# Changes to a nanobody at its interface with an ExoP domain protein

An asparagine on a target loop, its amide able both to donate and to accept hydrogen bonds, distinguished a site that also held acidic residues, hydrophobic side chains and accessible backbone. The target was an ExoP galactose-binding-like domain-containing protein from Alteromonadaceae, and the binder was a nanobody.

Target sequence: MLYLSAIMRQSKNIVNFLLITSSLAVASISYANNPLTDYIVEGNPVSPWKLGLGNAFSWSEKVENQQGKTKKGNLSVTPTKRNKQGDAINVKWRGKYADSAWFSILTLNGHKVDISSVEDQAALNLEVRVHRYPNSIAKIGMRCNWKNECKSELPLNALIKNLPKDEWSNLTIPLNCFNQDGQFDFKNLTDIFMISTQGKMEFDIAATYLVGLPQGNTGCKKQ

Starting nanobody: DVQLVESGGGLVQPGGSLRLSCAASGDIRRILAMGWYRQAPGKQRELVATIYGSGSTDYADSVKGRFTISRDNAKNTVYLQMNSLRPEDTAVYYCNAVVFRLGGPFPDYWGQGTLVTVSS

Modelled complex:
Amino acid sequence: MLYLSAIMRQSKNIVNFLLITSSLAVASISYANNPLTDYIVEGNPVSPWKLGLGNAFSWSEKVENQQGKTKKGNLSVTPTKRNKQGDAINVKWRGKYADSAWFSILTLNGHKVDISSVEDQAALNLEVRVHRYPNSIAKIGMRCNWKNECKSELPLNALIKNLPKDEWSNLTIPLNCFNQDGQFDFKNLTDIFMISTQGKMEFDIAATYLVGLPQGNTGCKKQ
Amino acid sequence: DVQLVESGGGLVQPGGSLRLSCAASGDIRRILAMGWYRQAPGKQRELVATIYGSGSTDYADSVKGRFTISRDNAKNTVYLQMNSLRPEDTAVYYCNAVVFRLGGPFPDYWGQGTLVTVSS
């Protein structure tokens, strides 16, 4: 099912070559990525999206200049390198405390978008390099309307178990997987992701954005 | 591909009004949202307003209550009505469209920009 997505990414590399050869008619423009569909580019949130960190001991800690940590250091973000220093972030859960009060959460929020028109046609994609698989319960979720009553979480352990360690890969989650009970409001998406564990987990993130599902792929909708 | 053509920029005194237009052509049936961005000299381009396929809208805090984005589907044109203009609204304004693509990232398309100057 990711074959067409892989072709599109290979075609994107080929398209980059073709764009170099055939796109000279378009003025070179430095422009902001669109926060409707691009959320992290080269390890930096696309304005007005912001990264945040939290747990029971440290609420609403900011990530600035790719640096941040919870008060006692259980969750940290630091700059790292994919191709050049600072074009990705390292996110590390140290797993220092085992009770539920120490679910440390990486968030991407601060804005609101309506992506309801592509709920059944698109996926959230994270370009990641996994260094340590989670050794405890780990979750990835979305939230709508700034309200915990409007959140949906998926087991992250199940989603990343086949990703290679220490190699860049794509974590691709169809949007409708976050709305299997019909209660999630994609007209008012406020948190692109909430990633948490109470254990150890470590990965790098270079980019986060929407991709279209291949034709015929219905995501988490029953067929 | 989608082509976007902006118009309506100009010089206006503080407190004045302007209406920007952005006409879309090409493969427009896959447009998910259109919006306006602006870039002042020496600053990064920033989002001003978005209108979604659903008809809902969003605005930057700095323009809420003064600017209104709207769409005429028959003309495939998006408008930005700018009222109570201030000198800090001076910028080149760019129209943007986000387009759905099967099996890949969604491409953005941009207009060439239209200059708005708010000055005594």
């Amino acid at each position: 099912m990711l074959y067409l997505s892989a072709i599109m990414r290979q075609s994107k590399n080929i398209v980059n070559f073709l764009l170099i050869t055939s796109s000279l008619a378009v003025a070179s423009i430095s422009y902001a990525n669109n926060p409707l569909t691009d959320y992290i580019v080269e390890g930096n949130p696309v304005s007005p999206w912001k990264l945040g960190l939290g747990n029971a001991f440290s609420w609403s800690e900011k990530v600035e200049n790719q640096q941040g940590k919870t008060k006692k250091g259980n969750l940290s973000v630091t700059p790292t390198k994919r191709n050049k220093q600072g074009d990705a972030i390292n996110v590390k859960w140290r797993g220092k405390y085992a009770d539920s009060a120490w679910f440390s959460i990486l968030t991407l929020n601060g804005h609101k978008v309506d992506i309801s028109s592509v709920e059944d046609q698109a996926a959230l994609n994270l370009e990641v390099r996994v260094h340590r698989y989670p050794n405890s319960i780990a979750k990835i979720g979305m939230r709508c309307n700034w309200k915990n009553e409007c959140k949906s979480e998926l087991p992250l352990n199940a989603l990343i178990k086949n990703l290679p360690k220490d190699e860049w890969s794509n974590l691709t989650i169809p949007l409708n997987c976050f709305n299997q009970d019909g209660q999630f409001d994609f007209k008012n998406l406020t948190d692109i992701f909430m990633i948490s564990t109470q254990g150890k987990m470590e990965f790098d993130i270079a980019a986060t954005y929407l991709v279209g599902l291949p034709q015929g792929n219905t995501g988490c909708k029953k067929q | 591909d989608v082509q976007l053509v902006e118009s309506g920029g100009g010089l206006v005194q503080p407190g004045g009004s302007l209406r920007l237009s952005c006409a879309a052509s090409g493969d427009i049936r896959r447009i998910l949202a259109m919006g306006w961005y602006r870039q002042a000299p020496g600053k990064q381009r920033e989002l001003v307003a978005t209108i979604y396929g659903s008809g809902s809208t969003d605005y930057a805090d700095s323009v809420k209550g003064r600017f209104t984005i709207s769409r005429d589907n028959a003309k495939n044109t998006v408008y930005l009505q700018m009222n109570s203009l201030r000198p800090e609204d001076t910028a080149v304004y760019y129209c943007n469209a986000v387009v759905f693509r099967l099996g890949g990232p969604f491409p953005d398309y941009w207009g060439q920009g239209t200059l708005v100057t708010v000055s005594s």

All structures and effects were computed, and none was measured experimentally. Residues were numbered sequentially along each chain, not by an antibody scheme. Each variant was made from and compared with the baseline, the best design up to that point.

## 1. Position 108

The first variant carried tyrosine in place of Asp108 in the binder's CDR3 loop. The aspartate had hydrogen-bonded to the backbone of target Asn34 while lying near target Asp38.

Predicted binding improved, and the variant became the baseline. The tyrosine rested against Asn34 without the hydrogen bond. Relief of repulsion between the aspartates probably outweighed that loss.

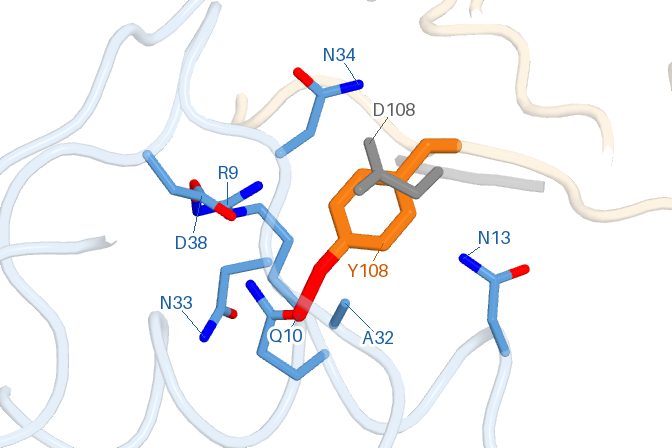
Tyrosine (orange) in place of Asp108 (gray), with target residues including Asn34 and Asp38 in blue. Here and below, any dashes link polar atoms that lie close in one sampled model; only those that persist from model to model count as bonds in the text.

## 2. Positions 101 and 102

CDR3 received methionine in place of Arg101 and glycine in place of Leu102. Both old residues had grazed target Gly212, and the leucine also Leu213 and Gln215.

The changes were predicted to leave the nanobody less able to bind and were dropped. Gly102 no longer reached Gln215, and binder Phe106 lost its packing against Gly212. Glycine may have loosened the loop, although neither change was tested alone.

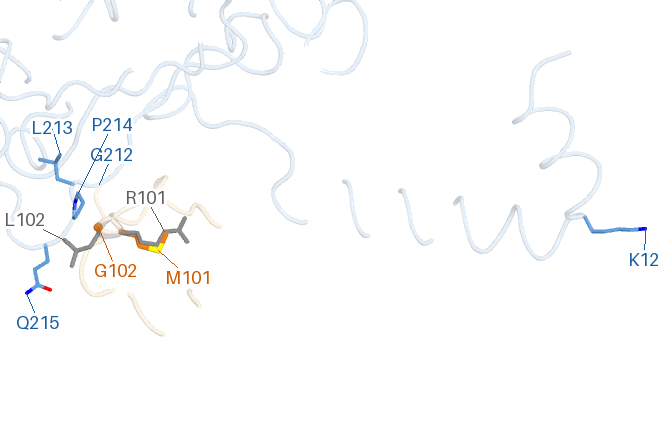
Methionine in place of Arg101 and glycine in place of Leu102, with target Gly212, Leu213 and Gln215.

## 3. Positions 56 and 109

This variant had leucine in place of Ser56 in CDR2 and phenylalanine in place of Tyr109 in CDR3. The serine had hydrogen-bonded to target Asp114, whereas the tyrosine had no stable contact.

The modelled complex was about as tight as the baseline, which was kept. Leu56 lay against Asp114, and Phe109 stayed off the target. Neither hydroxyl appeared essential, perhaps because packing replaced the serine's bond.

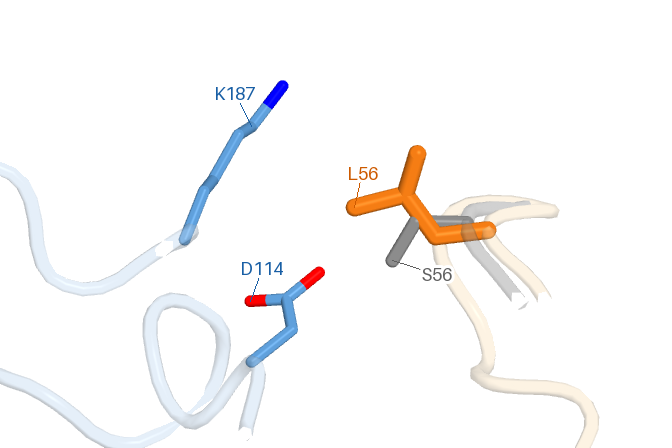
Leucine in place of Ser56, with target Asp114 and Lys187.

## 4. Position 104

The single change was glutamate in place of Gly104, a CDR3 residue whose backbone had hydrogen-bonded to that of target Gly212.

Predicted engagement waned, and glycine was retained. The backbone bond survived and binder Arg30 gained a hydrogen bond to target Gln121, but binder Phe106 came away from Gly212. The acidic side chain may have disturbed the seating of the loop.

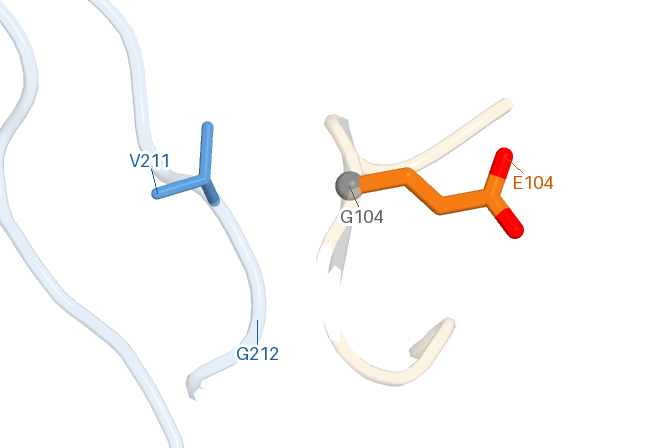
Glutamate in place of Gly104, with target Val211 and Gly212.

## 5. Positions 30 and 103

Serine in place of Arg30 in CDR1 accompanied phenylalanine in place of Gly103 in CDR3. The arginine had no consistent partner, while the glycine had made main-chain hydrogen bonds with target Gly212 and Leu213.

The variant was flagged as probably far looser in predicted binding and was set aside. It could not be placed reliably on the target. A bulky ring may have disrupted the backbone pairing, though a contribution from Ser30 was not excluded.

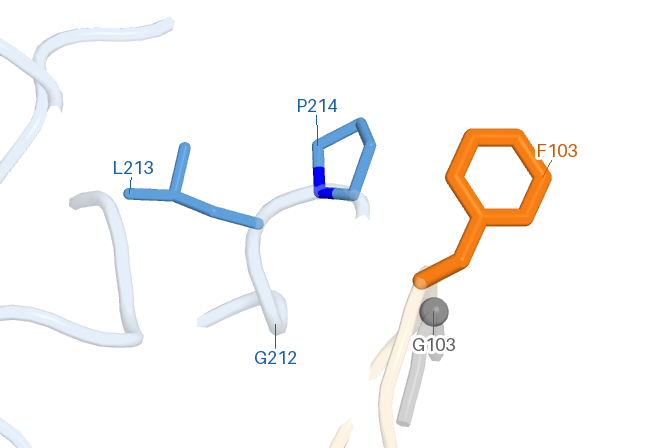
Phenylalanine in place of Gly103, with target Gly212, Leu213 and Pro214.

## 6. Positions 54, 103 and 106

The changes were arginine in place of Ser54 in CDR2, with methionine in place of Gly103 and tryptophan in place of Phe106 in CDR3. Ser54 had hydrogen-bonded to target Asp114, and Gly103 to Gly212 and Leu213. Phe106 had nestled against target Thr37, Leu210, Val211 and Gly212, its backbone bonding to Arg9.

Computed binding deteriorated sharply, so the baseline stood. No dependable bound arrangement emerged. Crowding by the larger side chains was plausible, but no single change could be blamed.

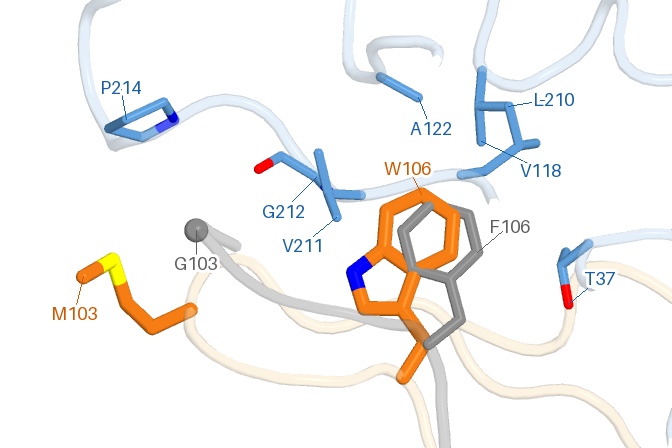
Methionine in place of Gly103 and tryptophan in place of Phe106, laid onto the baseline pose with target Thr37, Leu210, Val211 and Gly212.

## 7. Positions 103 and 108

This variant combined serine in place of Gly103, which had paired with the target backbone, and phenylalanine in place of Tyr108, which had leaned on target Asn34.

The nanobody was expected to be about as able to bind, and neither change was adopted. Ser103 preserved the bonds to target Gly212 and Leu213, while Phe108 only brushed target Tyr31, Ala32, Asn33 and Asp38. Position 103 apparently accepted a small side chain, and neutrality at 108 seemed to matter more than ring packing.

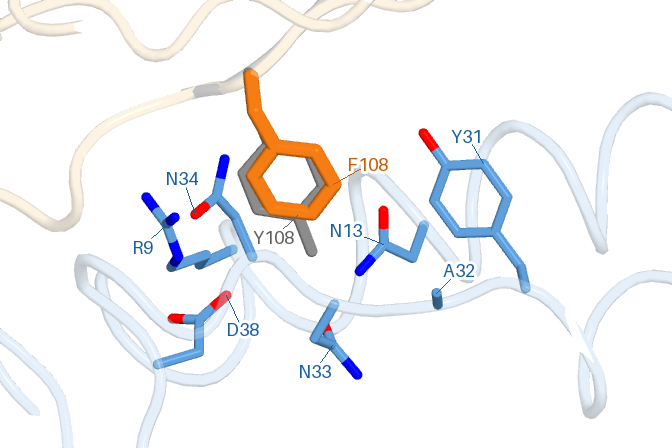
Phenylalanine in place of Tyr108, with target Tyr31, Ala32, Asn33, Asn34 and Asp38.

## 8. Position 107

CDR3 received valine in place of Pro107, which had made no lasting contact with the target.

The modelled complex bound less tightly than the baseline, and the variant was dropped. Val107 also lacked contacts, but the nanobody shifted. Binder Leu32 reached target Leu36, and binder Tyr108 engaged target Thr37 and Asp38. Binder Asp58 lost its salt bridge to target Lys112, while binder Pro105 and Phe106 parted from target Val211 and Gly212, respectively. The proline had probably acted through loop shape.

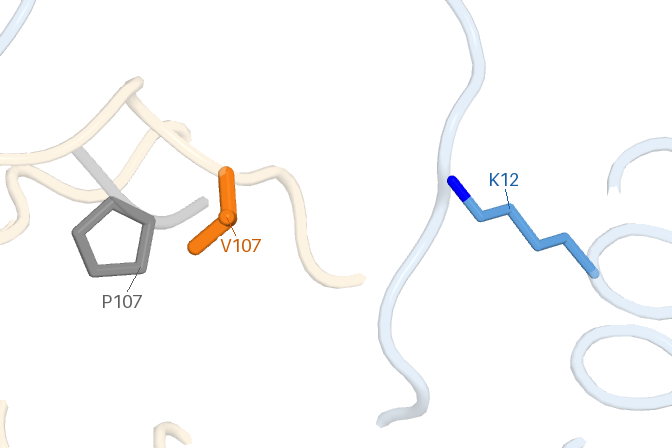
Valine in place of Pro107, with target Lys12.

## 9. Positions 58, 104 and 106

The variant had glutamate in place of Asp58 in CDR2, serine in place of Gly104 and tryptophan in place of Phe106. The old residues had supplied, respectively, the salt bridge to target Lys112, a backbone bond to Gly212 and packing around Leu210 and Val211.

Predicted engagement fell steeply, and the changes were discarded. The bound position was too uncertain for contacts to be assigned. The recurrence of tryptophan suggested, without proving, that it was too large for position 106.

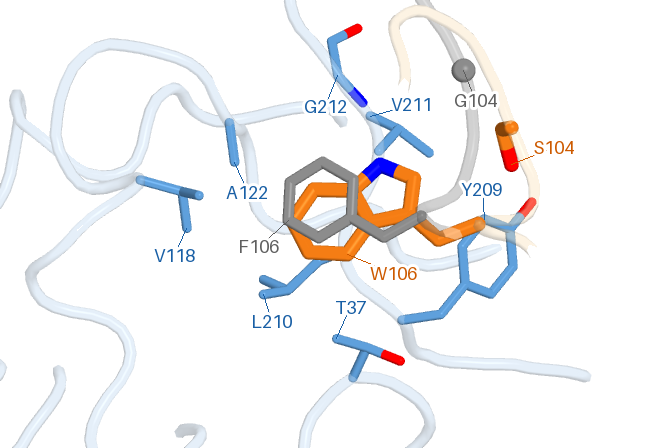
Serine in place of Gly104 and tryptophan in place of Phe106, with target Thr37, Leu210, Val211 and Gly212.

## 10. Positions 52, 56 and 106

Proline in place of Tyr52 and alanine in place of Ser56, both in CDR2, accompanied arginine in place of Phe106. Tyr52 had covered target Leu36 and Asp114, Ser56 had bonded to Asp114, and Phe106 had occupied the patch around Leu210.

The prediction was for much looser binding, leaving the baseline unchanged. No credible complex was obtained. A charge on a nonpolar patch could have been responsible, as could the loss of CDR2 contacts or a kink from proline.

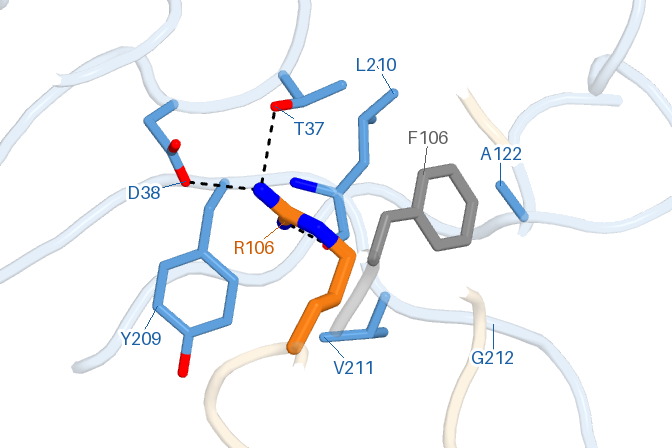
Arginine in place of Phe106, with target Thr37, Ala122, Leu210 and Val211.

## 11. Position 100

The change was histidine in place of Phe100, a CDR3 residue that had lain against target Gln121 and Gly212.

Predicted binding held about steady, and phenylalanine was kept. His100 made only glancing contact with those residues and target Val118, suggesting that close packing here contributed little.

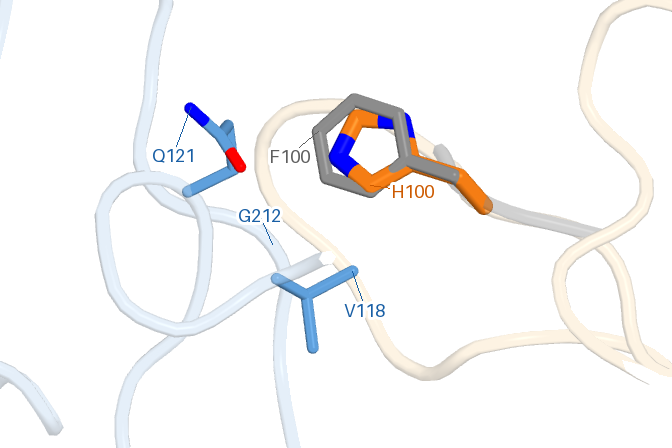
Histidine in place of Phe100, with target Val118, Gln121 and Gly212.

## 12. Position 109

This variant carried valine in place of Tyr109, a CDR3 residue without a regular target partner.

The change was predicted to leave the nanobody less able to bind and was not kept. Val109 stayed clear of the target. Binder Tyr108 gained a hydrogen bond to the backbone of target Asn34, but binder Tyr52 and Ser56 lost hold of target Asp114, and the salt bridge to Lys112 broke. Since phenylalanine had been tolerated, an aromatic ring here may have supported the binding geometry indirectly.

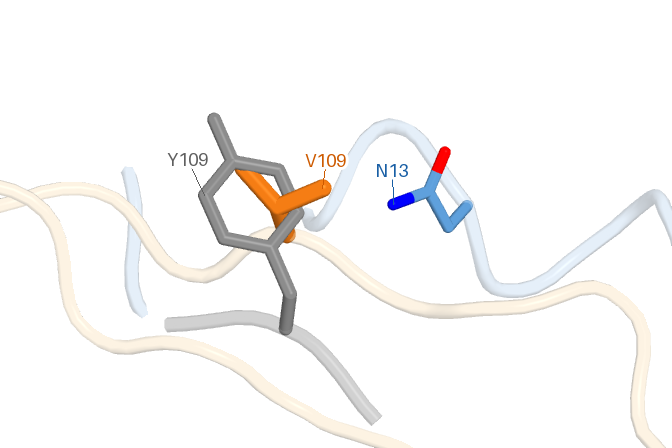
Valine in place of Tyr109, with target Asn13.

## 13. Positions 32, 102 and 107

Phenylalanine in place of Leu32 in CDR1 was combined with threonine in place of Leu102 and valine in place of Pro107. Leu32 had contacted target Val118, Leu102 had skimmed Gly212, Leu213 and Gln215, and Pro107 had no stable contact.

The modelled complex bound far more tightly, and the variant became the baseline. In a shifted pose, Phe32 packed against target Thr37, Ile115 and Val118, and Thr102 against Pro214 and Gln215, while Val107 remained unengaged. The salt bridge to target Lys112 disappeared, as did the packing of binder Val98 against target Asn34 and Leu36. Because Val107 alone had been unfavorable, the gain probably required the broader packing at 32, 102 or both.

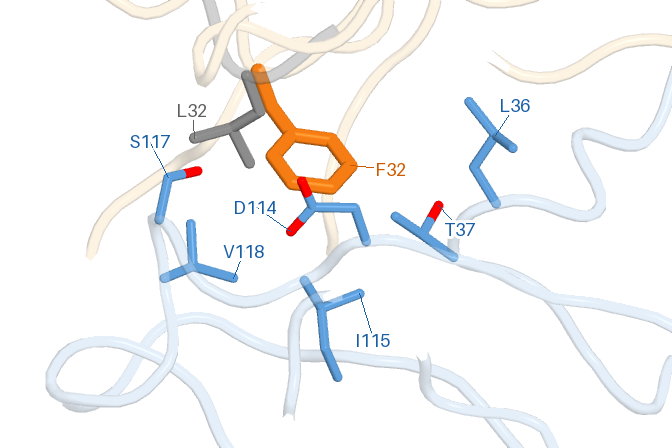
Phenylalanine in place of Leu32, with target Thr37, Ile115 and Val118.

## 14. Positions 53 and 108

The changes were alanine in place of Gly53, a CDR2 residue with no persistent contact, and asparagine in place of Tyr108, which had rested on target Asn34.

Predicted engagement intensified, and both changes entered the baseline. Asn108 hydrogen-bonded to Asn34 as well as packing against it, and Ala53 grazed target Ser117. Binder Phe32 and Arg45 gained packing against target Asp114 and Ala32, respectively. A neutral amide plausibly offered hydrogen bonding without the original aspartate's repulsion, although its effect was not isolated.

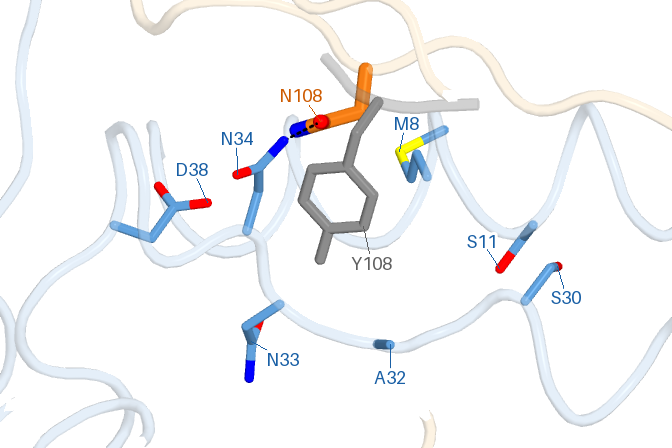
Asparagine in place of Tyr108, with target Ala32, Asn34 and Asp38.

## 15. Positions 54 and 104

This variant had threonine in place of Ser54 and tyrosine in place of Gly104. The old residues had hydrogen-bonded to target Asp114 and Gly212, respectively.

Computed binding was probably indistinguishable from that of the baseline, which was retained. Both bonds persisted and Thr54 added packing against Asp114, while binder Phe106 lost contact with target Val211. Position 104 could evidently hold a large ring, so the earlier glutamate result more likely reflected charge than size.

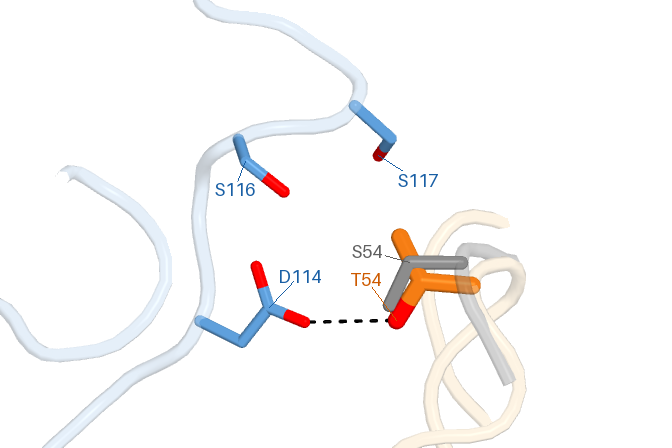
Threonine in place of Ser54, with target Asp114, Ser116 and Ser117.

## 16. Positions 104 and 106

CDR3 received arginine in place of Gly104 and aspartate in place of Phe106. Their backbones had bonded to target Gly212 and Arg9, respectively, and the ring had sat among target Thr37, Val118, Ala122, Leu210 and Val211.

Predicted binding deteriorated greatly, and both changes were rejected. Asp106 made no sustained contact, Arg104 merely brushed Val211, and binder Gly103 lost its bond to target Leu213. Binder Phe100 moved from target Gln121 onto Val118, Ala122 and Leu210, and binder Thr50 left target Leu36. A carboxylate probably suited the hydrophobic patch poorly, though the arginine may have contributed.

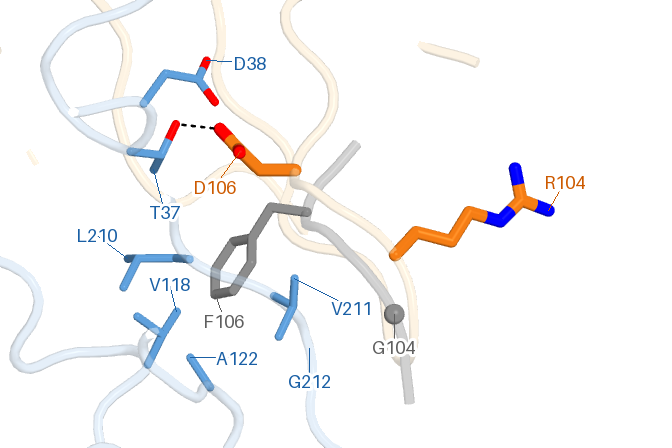
Arginine in place of Gly104 and aspartate in place of Phe106, with target Val118, Ala122, Leu210 and Val211.

## 17. Position 50

The change was serine in place of Thr50, a CDR2 residue that had touched target Leu36.

The nanobody was expected to be about equally able to bind, and threonine was kept. Ser50 still met Leu36, although binder Arg45 lost its packing against target Ala32. The threonine methyl group appeared dispensable.

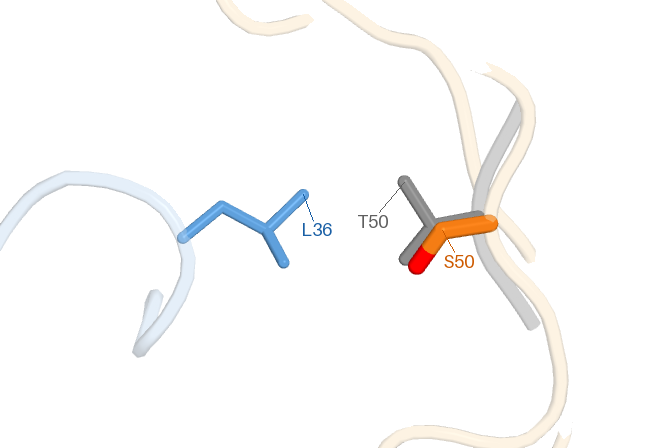
Serine in place of Thr50, with target Leu36.

## The resulting design and the target's preferences

Variant 14 was the best design, predicted to bind far better than the starting nanobody through a confidently modelled interface. It differed from the start in carrying Phe32, Ala53, Thr102, Val107 and Asn108.

Final nanobody: DVQLVESGGGLVQPGGSLRLSCAASGDIRRIFAMGWYRQAPGKQRELVATIYASGSTDYADSVKGRFTISRDNAKNTVYLQMNSLRPEDTAVYYCNAVVFRTGGPFVNYWGQGTLVTVSS

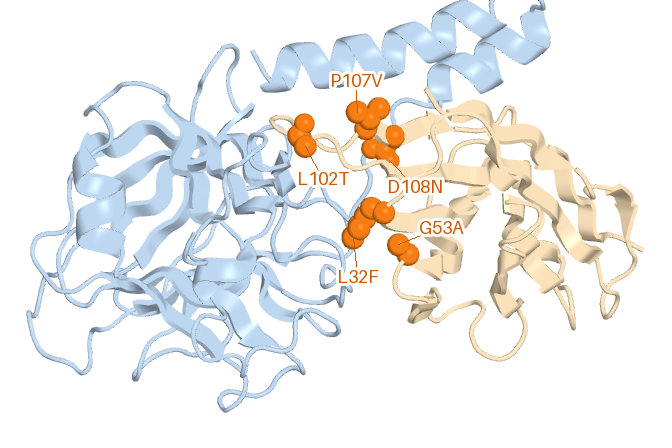
The whole final complex, with the target pale blue, the binder pale orange and side chains that differ from the start as orange spheres.

The predictions favored phenylalanine at binder position 106, against the hydrophobic patch around target Leu210, and a neutral residue at 108, beside target Asn34 and Asp38. The best combination used asparagine there, with Phe32 against target Ile115 and Val118 and threonine at 102. Backbone pairing with target Gly212 and Leu213 was compatible with glycine or serine at binder position 103 and glycine or tyrosine at 104. Binder Tyr52, Ser54 and Ser56 surrounded target Asp114, and the untested binder residues Tyr37 and Asn96 hydrogen-bonded to Asn34. Binder positions 50, 54, 56 and 100 tolerated some change, and the salt bridge to target Lys112 was dispensable.

The predictions disfavored acidic residues at binder positions 104 and 108, valine instead of an aromatic ring at 109, and valine at 107 on its own. They also argued against glycine at 102 and, strongly, against bulk at 103 and tryptophan or a charge at 106, although these were seen only alongside other changes.